Mutations in a minibinder against an Alistipes acyl carrier protein

The target was an acyl carrier protein from Alistipes.

Target sequence: MFSKEQTVEKLTELLAGEFEVDAAEIAPESSLKDTFGLDSLDLVDVVVLIHQNFGIKLQGPDFAGIKTFGEFCNLIIAKLDEPKA

Starting binder sequence: NPSEEATEEDRRVFEEIMNKMFNRLKDYYRRVYEVEDLEEFDRELREYVYDLMKYIVPEFGDDEETRRRIERALQ

Here is the predicted structure of the unmutated complex.
């Protein structure tokens, strides 16, 4: 079971590596769009990355209201706490 | 409301992005899963992509014009 801190650390590493962003530039208040330079197609790559590393299949509604890295982390943390099946 | 209906250009932009997203997810999911029924898999994947676009584009859309075109097409 991932702690919240471990999940944030893992997500920082994954997104920093995938989009070639310095991990030091990533904070909870960081805009996903602006910090990572993401467009809608890049978010499909994020969907794949999350499935690969956590086994979570993100759904459209999961993205509602998600703008910052911290909000995205909270989403993943909540998904990891959900009972499977 | 005079801006409710998508134009032909709006639909073309929507389909272009839909197909790009679909193809990226198809490449990954076909490798991960042993797909039994390719027709059903592709249909379900398109539904999933539509669902993703509905929520991703308003928050993370490309430029403002492209985002508005896609939002009209999604209505």
């Amino acid at each position: 079971m991932f702690s919240k801190e471990q999940t944030v650390e893992k997500l920082t590493e994954l997104l920093a590596g995938e989009f070639e962003v310095d991990a030091a530039e990533i904070a909870p208040e960081s805009s996903l769009k602006d910090t990572f330079g993401l467009d809608s197609l890049d978010l499909v790559d994020v969907v794949v990355l999350i499935h690969q590393n956590f086994g979570i299949k993100l759904q459209g509604p999961d993205f509602a209201g998600i703008k910052t890295f911290g909000e995205f982390c909270n989403l993943i943390i909540a998904k990891l706490d959900e009972p499977k099946a | 409301n005079p801006s409710e209906e998508a134009t032909e250009e709006d639909r073309r932009v929507f389909e272009e992005i839909m197909n790009k997203m679909f193809n990226r997810l198809k490449d990954y999911y076909r490798r991960v899963y042993e797909v039994e029924d390719l027709e059903e898999f592709d249909r379900e994947l398109r539904e999933y992509v539509y669902d993703l676009m509905k929520y991703i584009v308003p928050e993370f859309g490309d430029d403002e014009e492209t985002r508005r075109r896609i939002e009209r097409a999604l209505q």

All structures and binding outcomes reported here were computed, not measured by experiment.

Trial 1. The starting binder received K20F in helix 1 and Y48F and Y55V in helix 2. K20 had rested on target L41, Y48 on target K57, L58 and Q59, with a hydrogen bond to the L58 backbone, and Y55 on target G60, P61 and A64. These mutations appeared to leave predicted affinity lower. F20 still met L41, but F48 lost K57 and the hydrogen bond, while V55 traded P61 for F63. Backbone hydrogen bonds also disappeared elsewhere, so the missing tyrosine hydroxyl at 48 was only one possible cause.

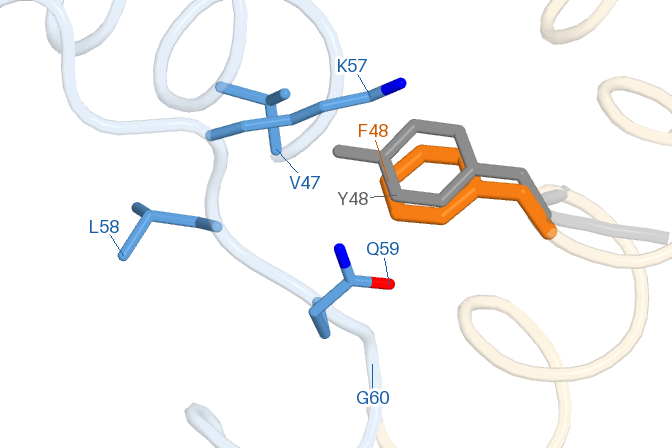
Binder Y48F beside target K57, L58 and Q59, with the old side chain gray, the new one orange and target residues blue. These views use one predicted model apiece and draw its polar contacts as dashes; the text counts only contacts that most of the models share.

Trial 2. V32Q, Y33F and D51T altered residues that had, respectively, grazed target H51, hydrogen-bonded to it, and bonded to the target's G60 backbone. They yielded a binder predicted to grip about as firmly as the starting design, which remained the current lead. Q32 and F33 made no lasting contact, and T51 only brushed G60 and P61, suggesting that the lost hydrogen bonds had contributed little.

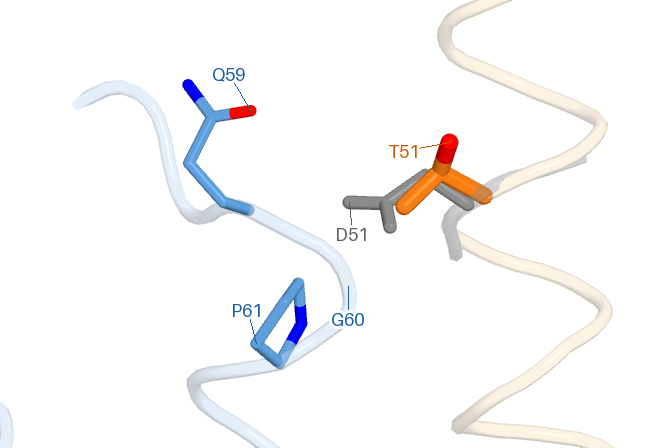
Binder D51T beside target Q59, G60 and P61.

Trial 3. I56L and E59R changed helix 2, where I56 had lain against target S40, L43 and F63, and E59 had skimmed target F63, G65 and K67. Applied to this binder, the pair was predicted to be roughly neutral and was not retained. L56 kept the hydrophobic partners but lost S40, while R59 bonded to the A64 backbone. A small loss and gain may have cancelled.

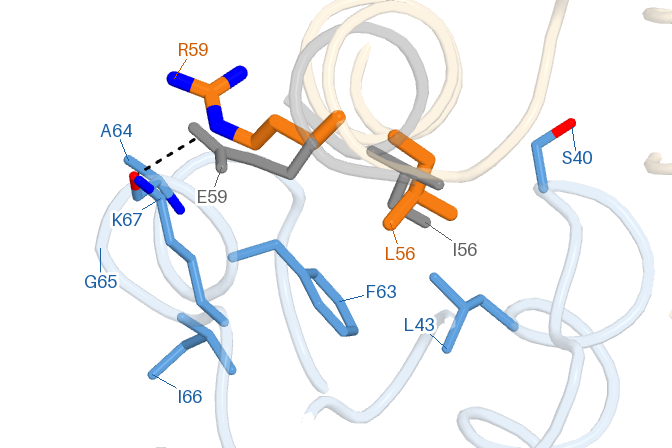
Binder I56L and E59R beside target S40, L43, F63 and A64.

Trial 4. I17H and Y29F lay in helix 1, and G61E in the loop after helix 2. I17 had grazed target L41, Y29 had leaned on target H51, and the G61 backbone had bonded to target K33. The prediction: a better binder, which became the current lead. H17 and E61 both hydrogen-bonded to target S40, H17 also met L41, and F29 kept H51. Binder D62 exchanged its proximity to the like-charged target D39 for a salt bridge with K33. Better polar pairing plausibly helped, although no mutation was tested alone.

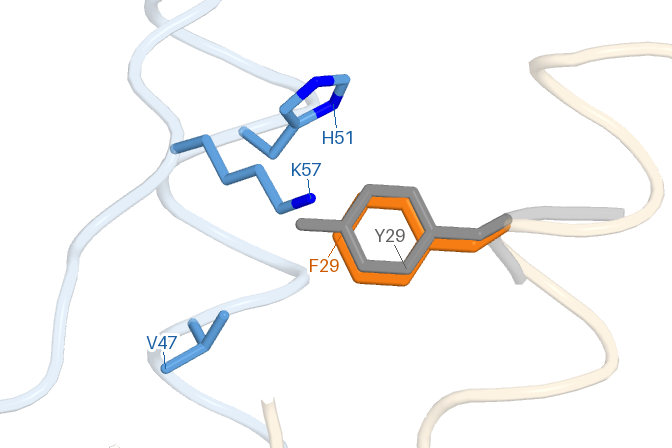
Binder Y29F beside target V47, H51 and K57.

Trial 5. V57Y, E59I and F60T altered the end of helix 2. V57 had brushed target S40, and E59 target K33 and K67; F60 had nestled among target L32, K33, S40 and L43, bonding backbone to backbone with S40. With these mutations in place, the binder was expected to bind more loosely. Y57 found no stable partner and I59 reached F63. T60 bonded to S40 but lost L32, K33 and the backbone pairing, and binder H17 disengaged. Threonine was probably too small to replace the ring.

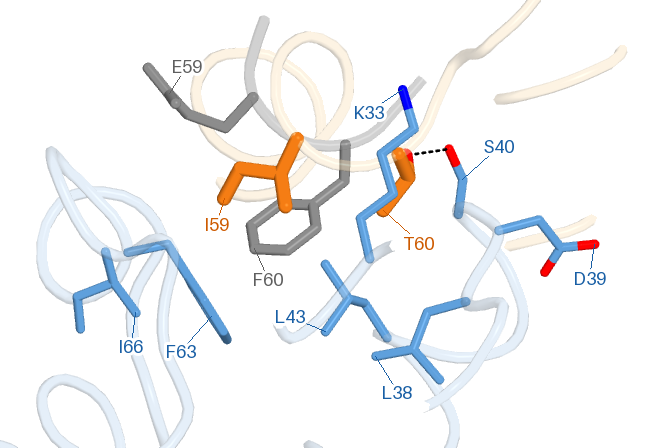
Binder F60T and E59I beside target K33, S40, L43 and F63.

Trial 6. I56V, E59Y and F60L addressed the same region, including the contacts of I56 with target S40, L43 and F63 and the seat of F60 beside target L32. Swapping them in gave a weaker binder in the model. V56 retained its partners and Y59 rested on K67, but L60 lost L32 and the backbone bond to S40. Smaller hydrophobic side chains may have filled this surface less completely.

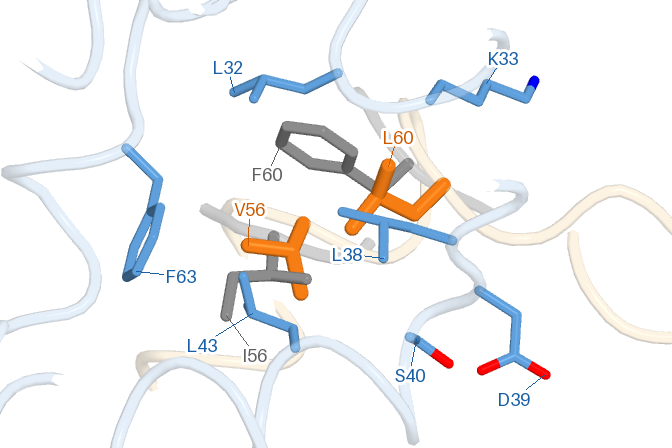
Binder F60L and I56V beside target L32, S40, L43 and F63.

Trial 7. Y48E and L52G changed helix 2, where Y48 had lain along target K57 to Q59 and L52 had contacted target V47, Q59 and F63. The pair appeared to leave predicted affinity far lower. No reliable binding arrangement emerged, so new contacts could not be assigned. Removing both large side chains probably emptied the hydrophobic centre of the interface, and glycine may also have destabilized the helix.

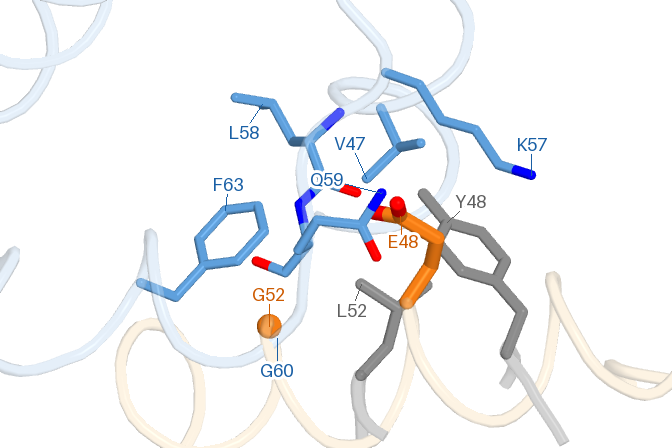
Binder Y48E and L52G, laid onto the earlier design's pose, beside target V47, K57, Q59 and F63.

Trial 8. K20L, M21F and E59D replaced a lysine on target L41, a methionine on target L41 and V44, and a glutamate that had scarcely reached the target. They yielded a binder predicted to grip far less firmly than the current lead. Its placement was uncertain. A rigid ring may not have fitted where flexible methionine had, but the other mutations could equally have contributed.

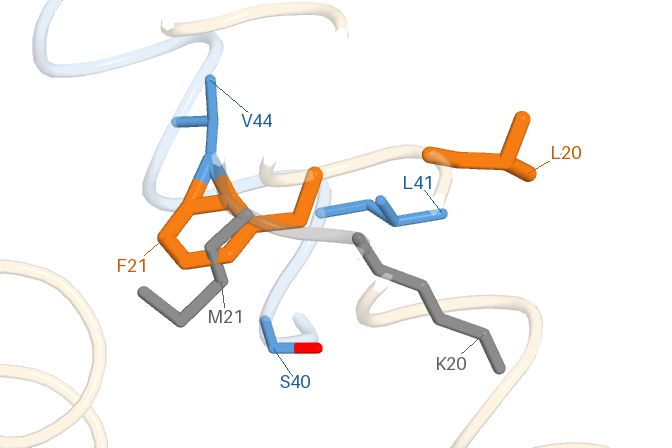
Binder M21F and K20L beside target S40, L41 and V44.

Trial 9. D51T, F60R and E61D altered the bond from D51 to the target's G60 backbone, the packing of F60 around target L32 and L43, and the bond from E61 to target S40. Together they were predicted to be highly detrimental. T51 only brushed the target, R60 touched just D39 and L43, and D61 took over the K33 salt bridge from binder D62. Since D51T had been tolerated in trial 2, suspicion fell on the other mutations, particularly the charge introduced beside L43.

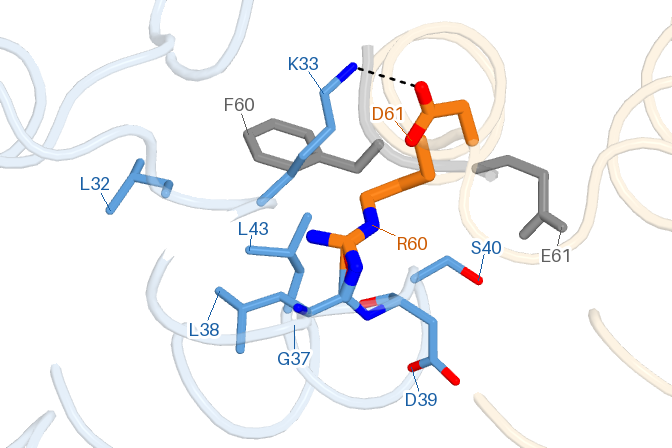
Binder F60R and E61D beside target K33, D39, S40 and L43.

Trial 10. L52Y and I56F put aromatic rings in place of L52, which had touched target V47, Q59 and F63, and I56, which had touched target S40, L43 and F63. The computed outcome: a much worse binder. The complex could not be modelled reliably. The rings may have been too bulky for a surface that the aliphatic residues already filled.

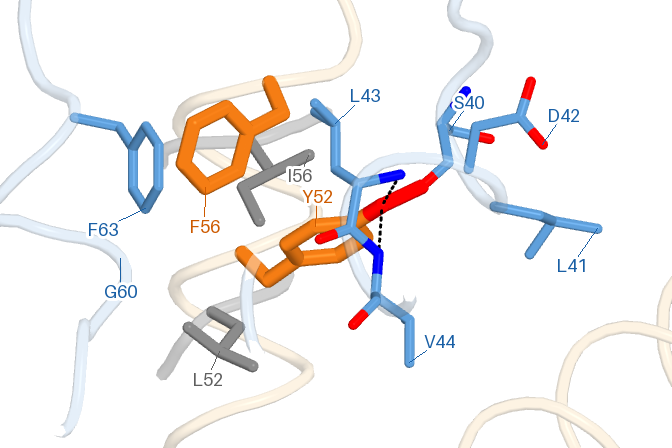
Binder L52Y and I56F beside target S40, L43, V44 and F63.

Trial 11. F29I and Y48W changed the ring resting on target H51 and the tyrosine spanning target K57 to Q59. Once they were introduced, the binder was predicted to bind more loosely. I29 had no steady partner. W48 kept K57 and the L58 backbone bond but exchanged Q59 for V47. Isoleucine probably lacked the reach and flat face needed against H51, although tryptophan may have carried its own cost.

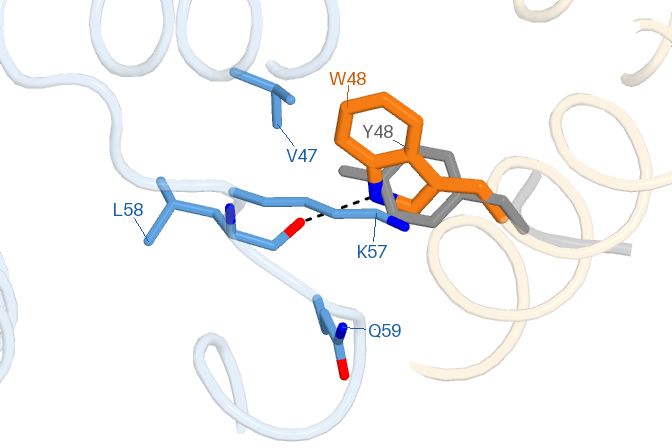
Binder Y48W beside target V47, K57, L58 and Q59.

Trial 12. H17F, F29I and Y48E replaced residues that had engaged target S40 and L41, H51, and K57 to Q59, respectively. Swapping them in produced a far weaker binder in the model. F17 touched S40 and L41 without a hydrogen bond, I29 again disengaged, and E48 merely grazed K57, forming no salt bridge. As F29I was shared with trial 11, the larger decline pointed to position 48 or 17, with the near-total loss of contact at 48 the likelier cause.

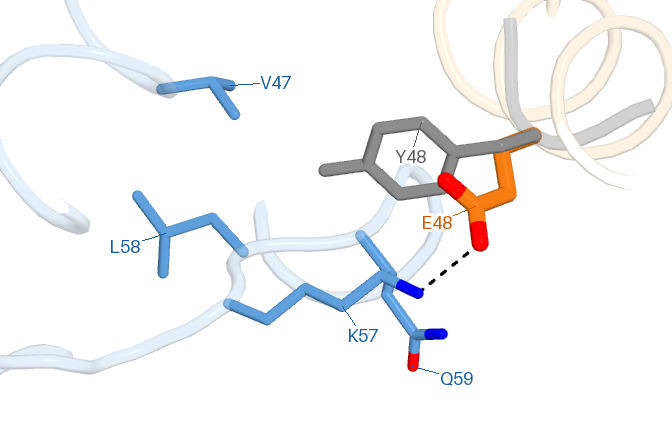
Binder Y48E beside target K57, L58 and Q59.

Trial 13. F29V, E59Y and F60M affected the ring on target H51, the peripheral glutamate near target K33 and K67, and the ring beside target L32 and L43. These mutations appeared to leave predicted affinity far lower. V29 lost its contact and Y59 added little. M60 kept K33, S40 and L43 but lost L32 and the backbone bond to S40. Removing aromatic packing at both ends of the interface may have compounded the damage.

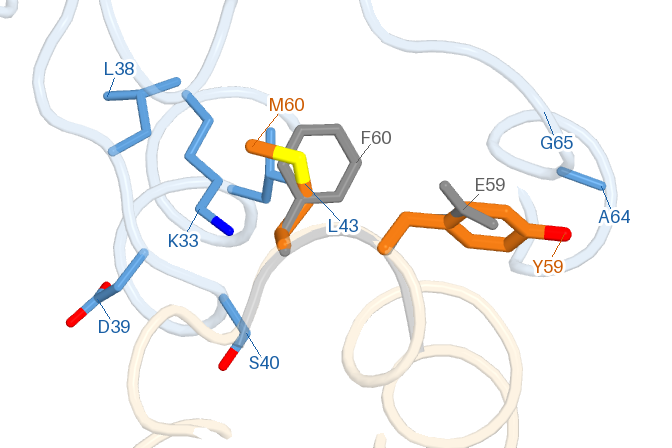
Binder F60M and E59Y beside target K33, L38, S40 and L43.

Trial 14. F29W enlarged the ring on target H51, while L52A shortened the leucine against target V47, Q59 and F63. They yielded a binder predicted to grip less firmly than the current lead. W29 kept H51 and added K57, but A52 only brushed G60, and binder D51 lost its backbone partner. The gap left at 52 probably outweighed any gain at 29.

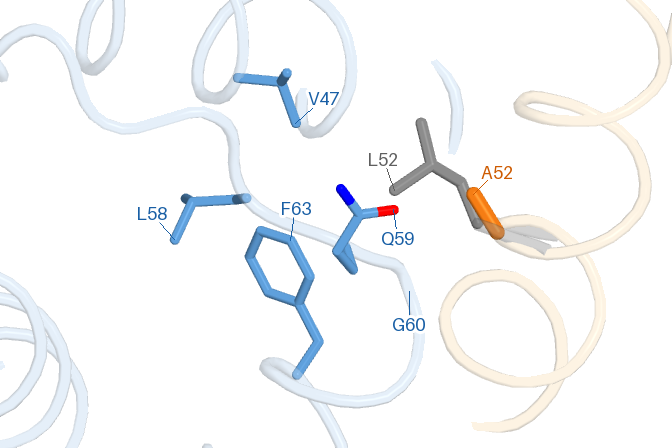
Binder L52A beside target V47, Q59, G60 and F63.

Trial 15. Y28E lay in helix 1 and I70L in helix 3. Y28 had covered target V48, H51 and Q52, hydrogen-bonding to H51 and the Q52 backbone, whereas I70 had made no regular target contact. The pair was predicted to be beneficial, and the variant became the current lead. E28 kept the same neighbours and bonded to H51 and Q52, while L70 stayed off the interface. Binder L25 gained V47 and F29 gained K57, although H17 disengaged and F60 lost L32. Glutamate may have suited this polar edge and let helix 1 settle closer, but an indirect effect of L70 could not be excluded.

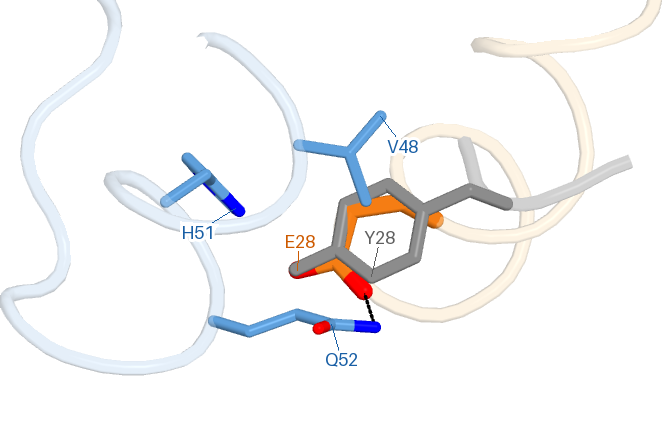
Binder Y28E beside target V48, H51 and Q52.

Trial 16. M21E, R24D and E59P were introduced together. M21 had contacted target S40, L41 and V44; R24 had formed a salt bridge with target D45 and bonded to the L41 backbone; E59 had been peripheral. The prediction: a much worse binder. No dependable complex was obtained. Plausible causes included a charge against hydrophobic L41 and V44, repulsion from D45, and proline distorting helix 2.

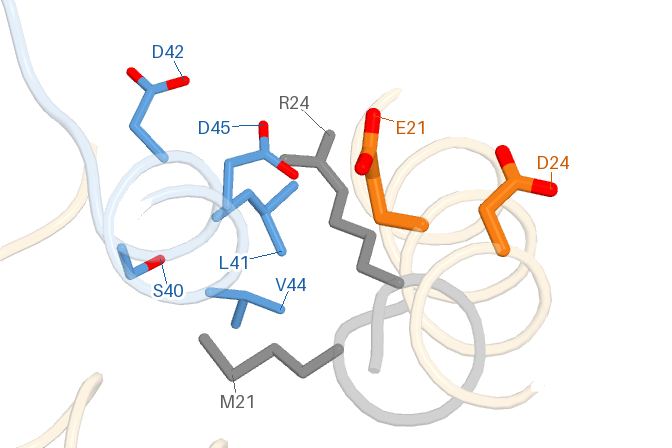
Binder R24D and M21E beside target L41, V44 and D45.

Trial 17. K20R, K26R and I56L changed a lysine on target L41, another with no stable target contact, and the isoleucine against target S40, L43 and F63. Once they were in place, the binder was expected to bind far more loosely. Neither arginine held the target, and L56 again lost S40. Binder F14, H17 and M18 picked up L41, while R24 and L25 left V44, suggesting that helix 1 had shifted. I56L had been tolerated in trial 3, and the contacts did not fully explain so large a decline.

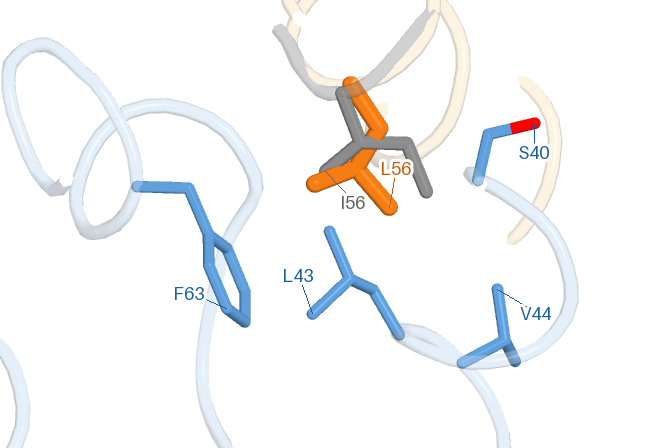
Binder I56L beside target S40, L43, V44 and F63.

The best design overall came from trial 15. It carried I17H, Y28E, Y29F, G61E and I70L, and was predicted to bind far better than the starting design, with a confidently modelled interface.

Final binder sequence: NPSEEATEEDRRVFEEHMNKMFNRLKDEFRRVYEVEDLEEFDRELREYVYDLMKYIVPEFEDDEETRRRLERALQ

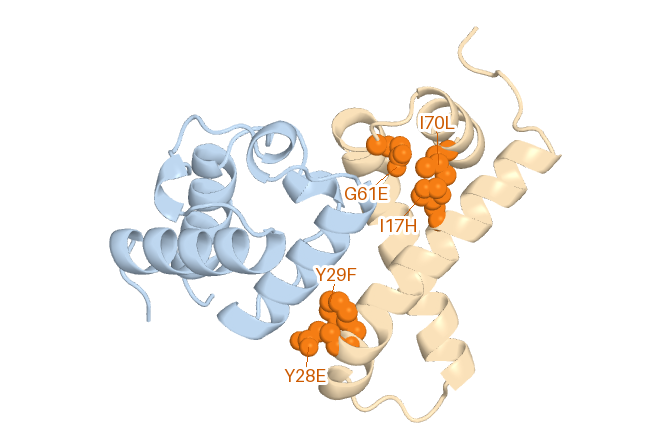
The final complex, with the target pale blue, the binder pale orange and side chains differing from the start shown as orange spheres.

The predictions favored a binder that covered the target's hydrophobic L41, L43, V44, V47 and F63 with closely fitted side chains: methionine at binder position 21, leucine at 25 and 52, isoleucine at 56 and phenylalanine at 60. They also favored an aromatic ring at 29 against target H51, and tyrosine at 48 to lie along target K57 to Q59 and bond to its backbone. Binder K20 and Y55 flanked this core, against target L41 and G60 to A64, respectively.

At the edges, the favored design paired binder R24 with target D45, E28 with H51 and Q52, E61 with S40, and D62 with K33, whereas the hydrogen bonds of binder Y33 and D51 appeared dispensable. The predictions disfavored variants that shrank or enlarged the 52 and 56 pair, replaced F60, put small aliphatic residues at 29, or placed acidic residues at 21, 24 or 48. Because every trial combined mutations, these preferences remained inferences about individual positions.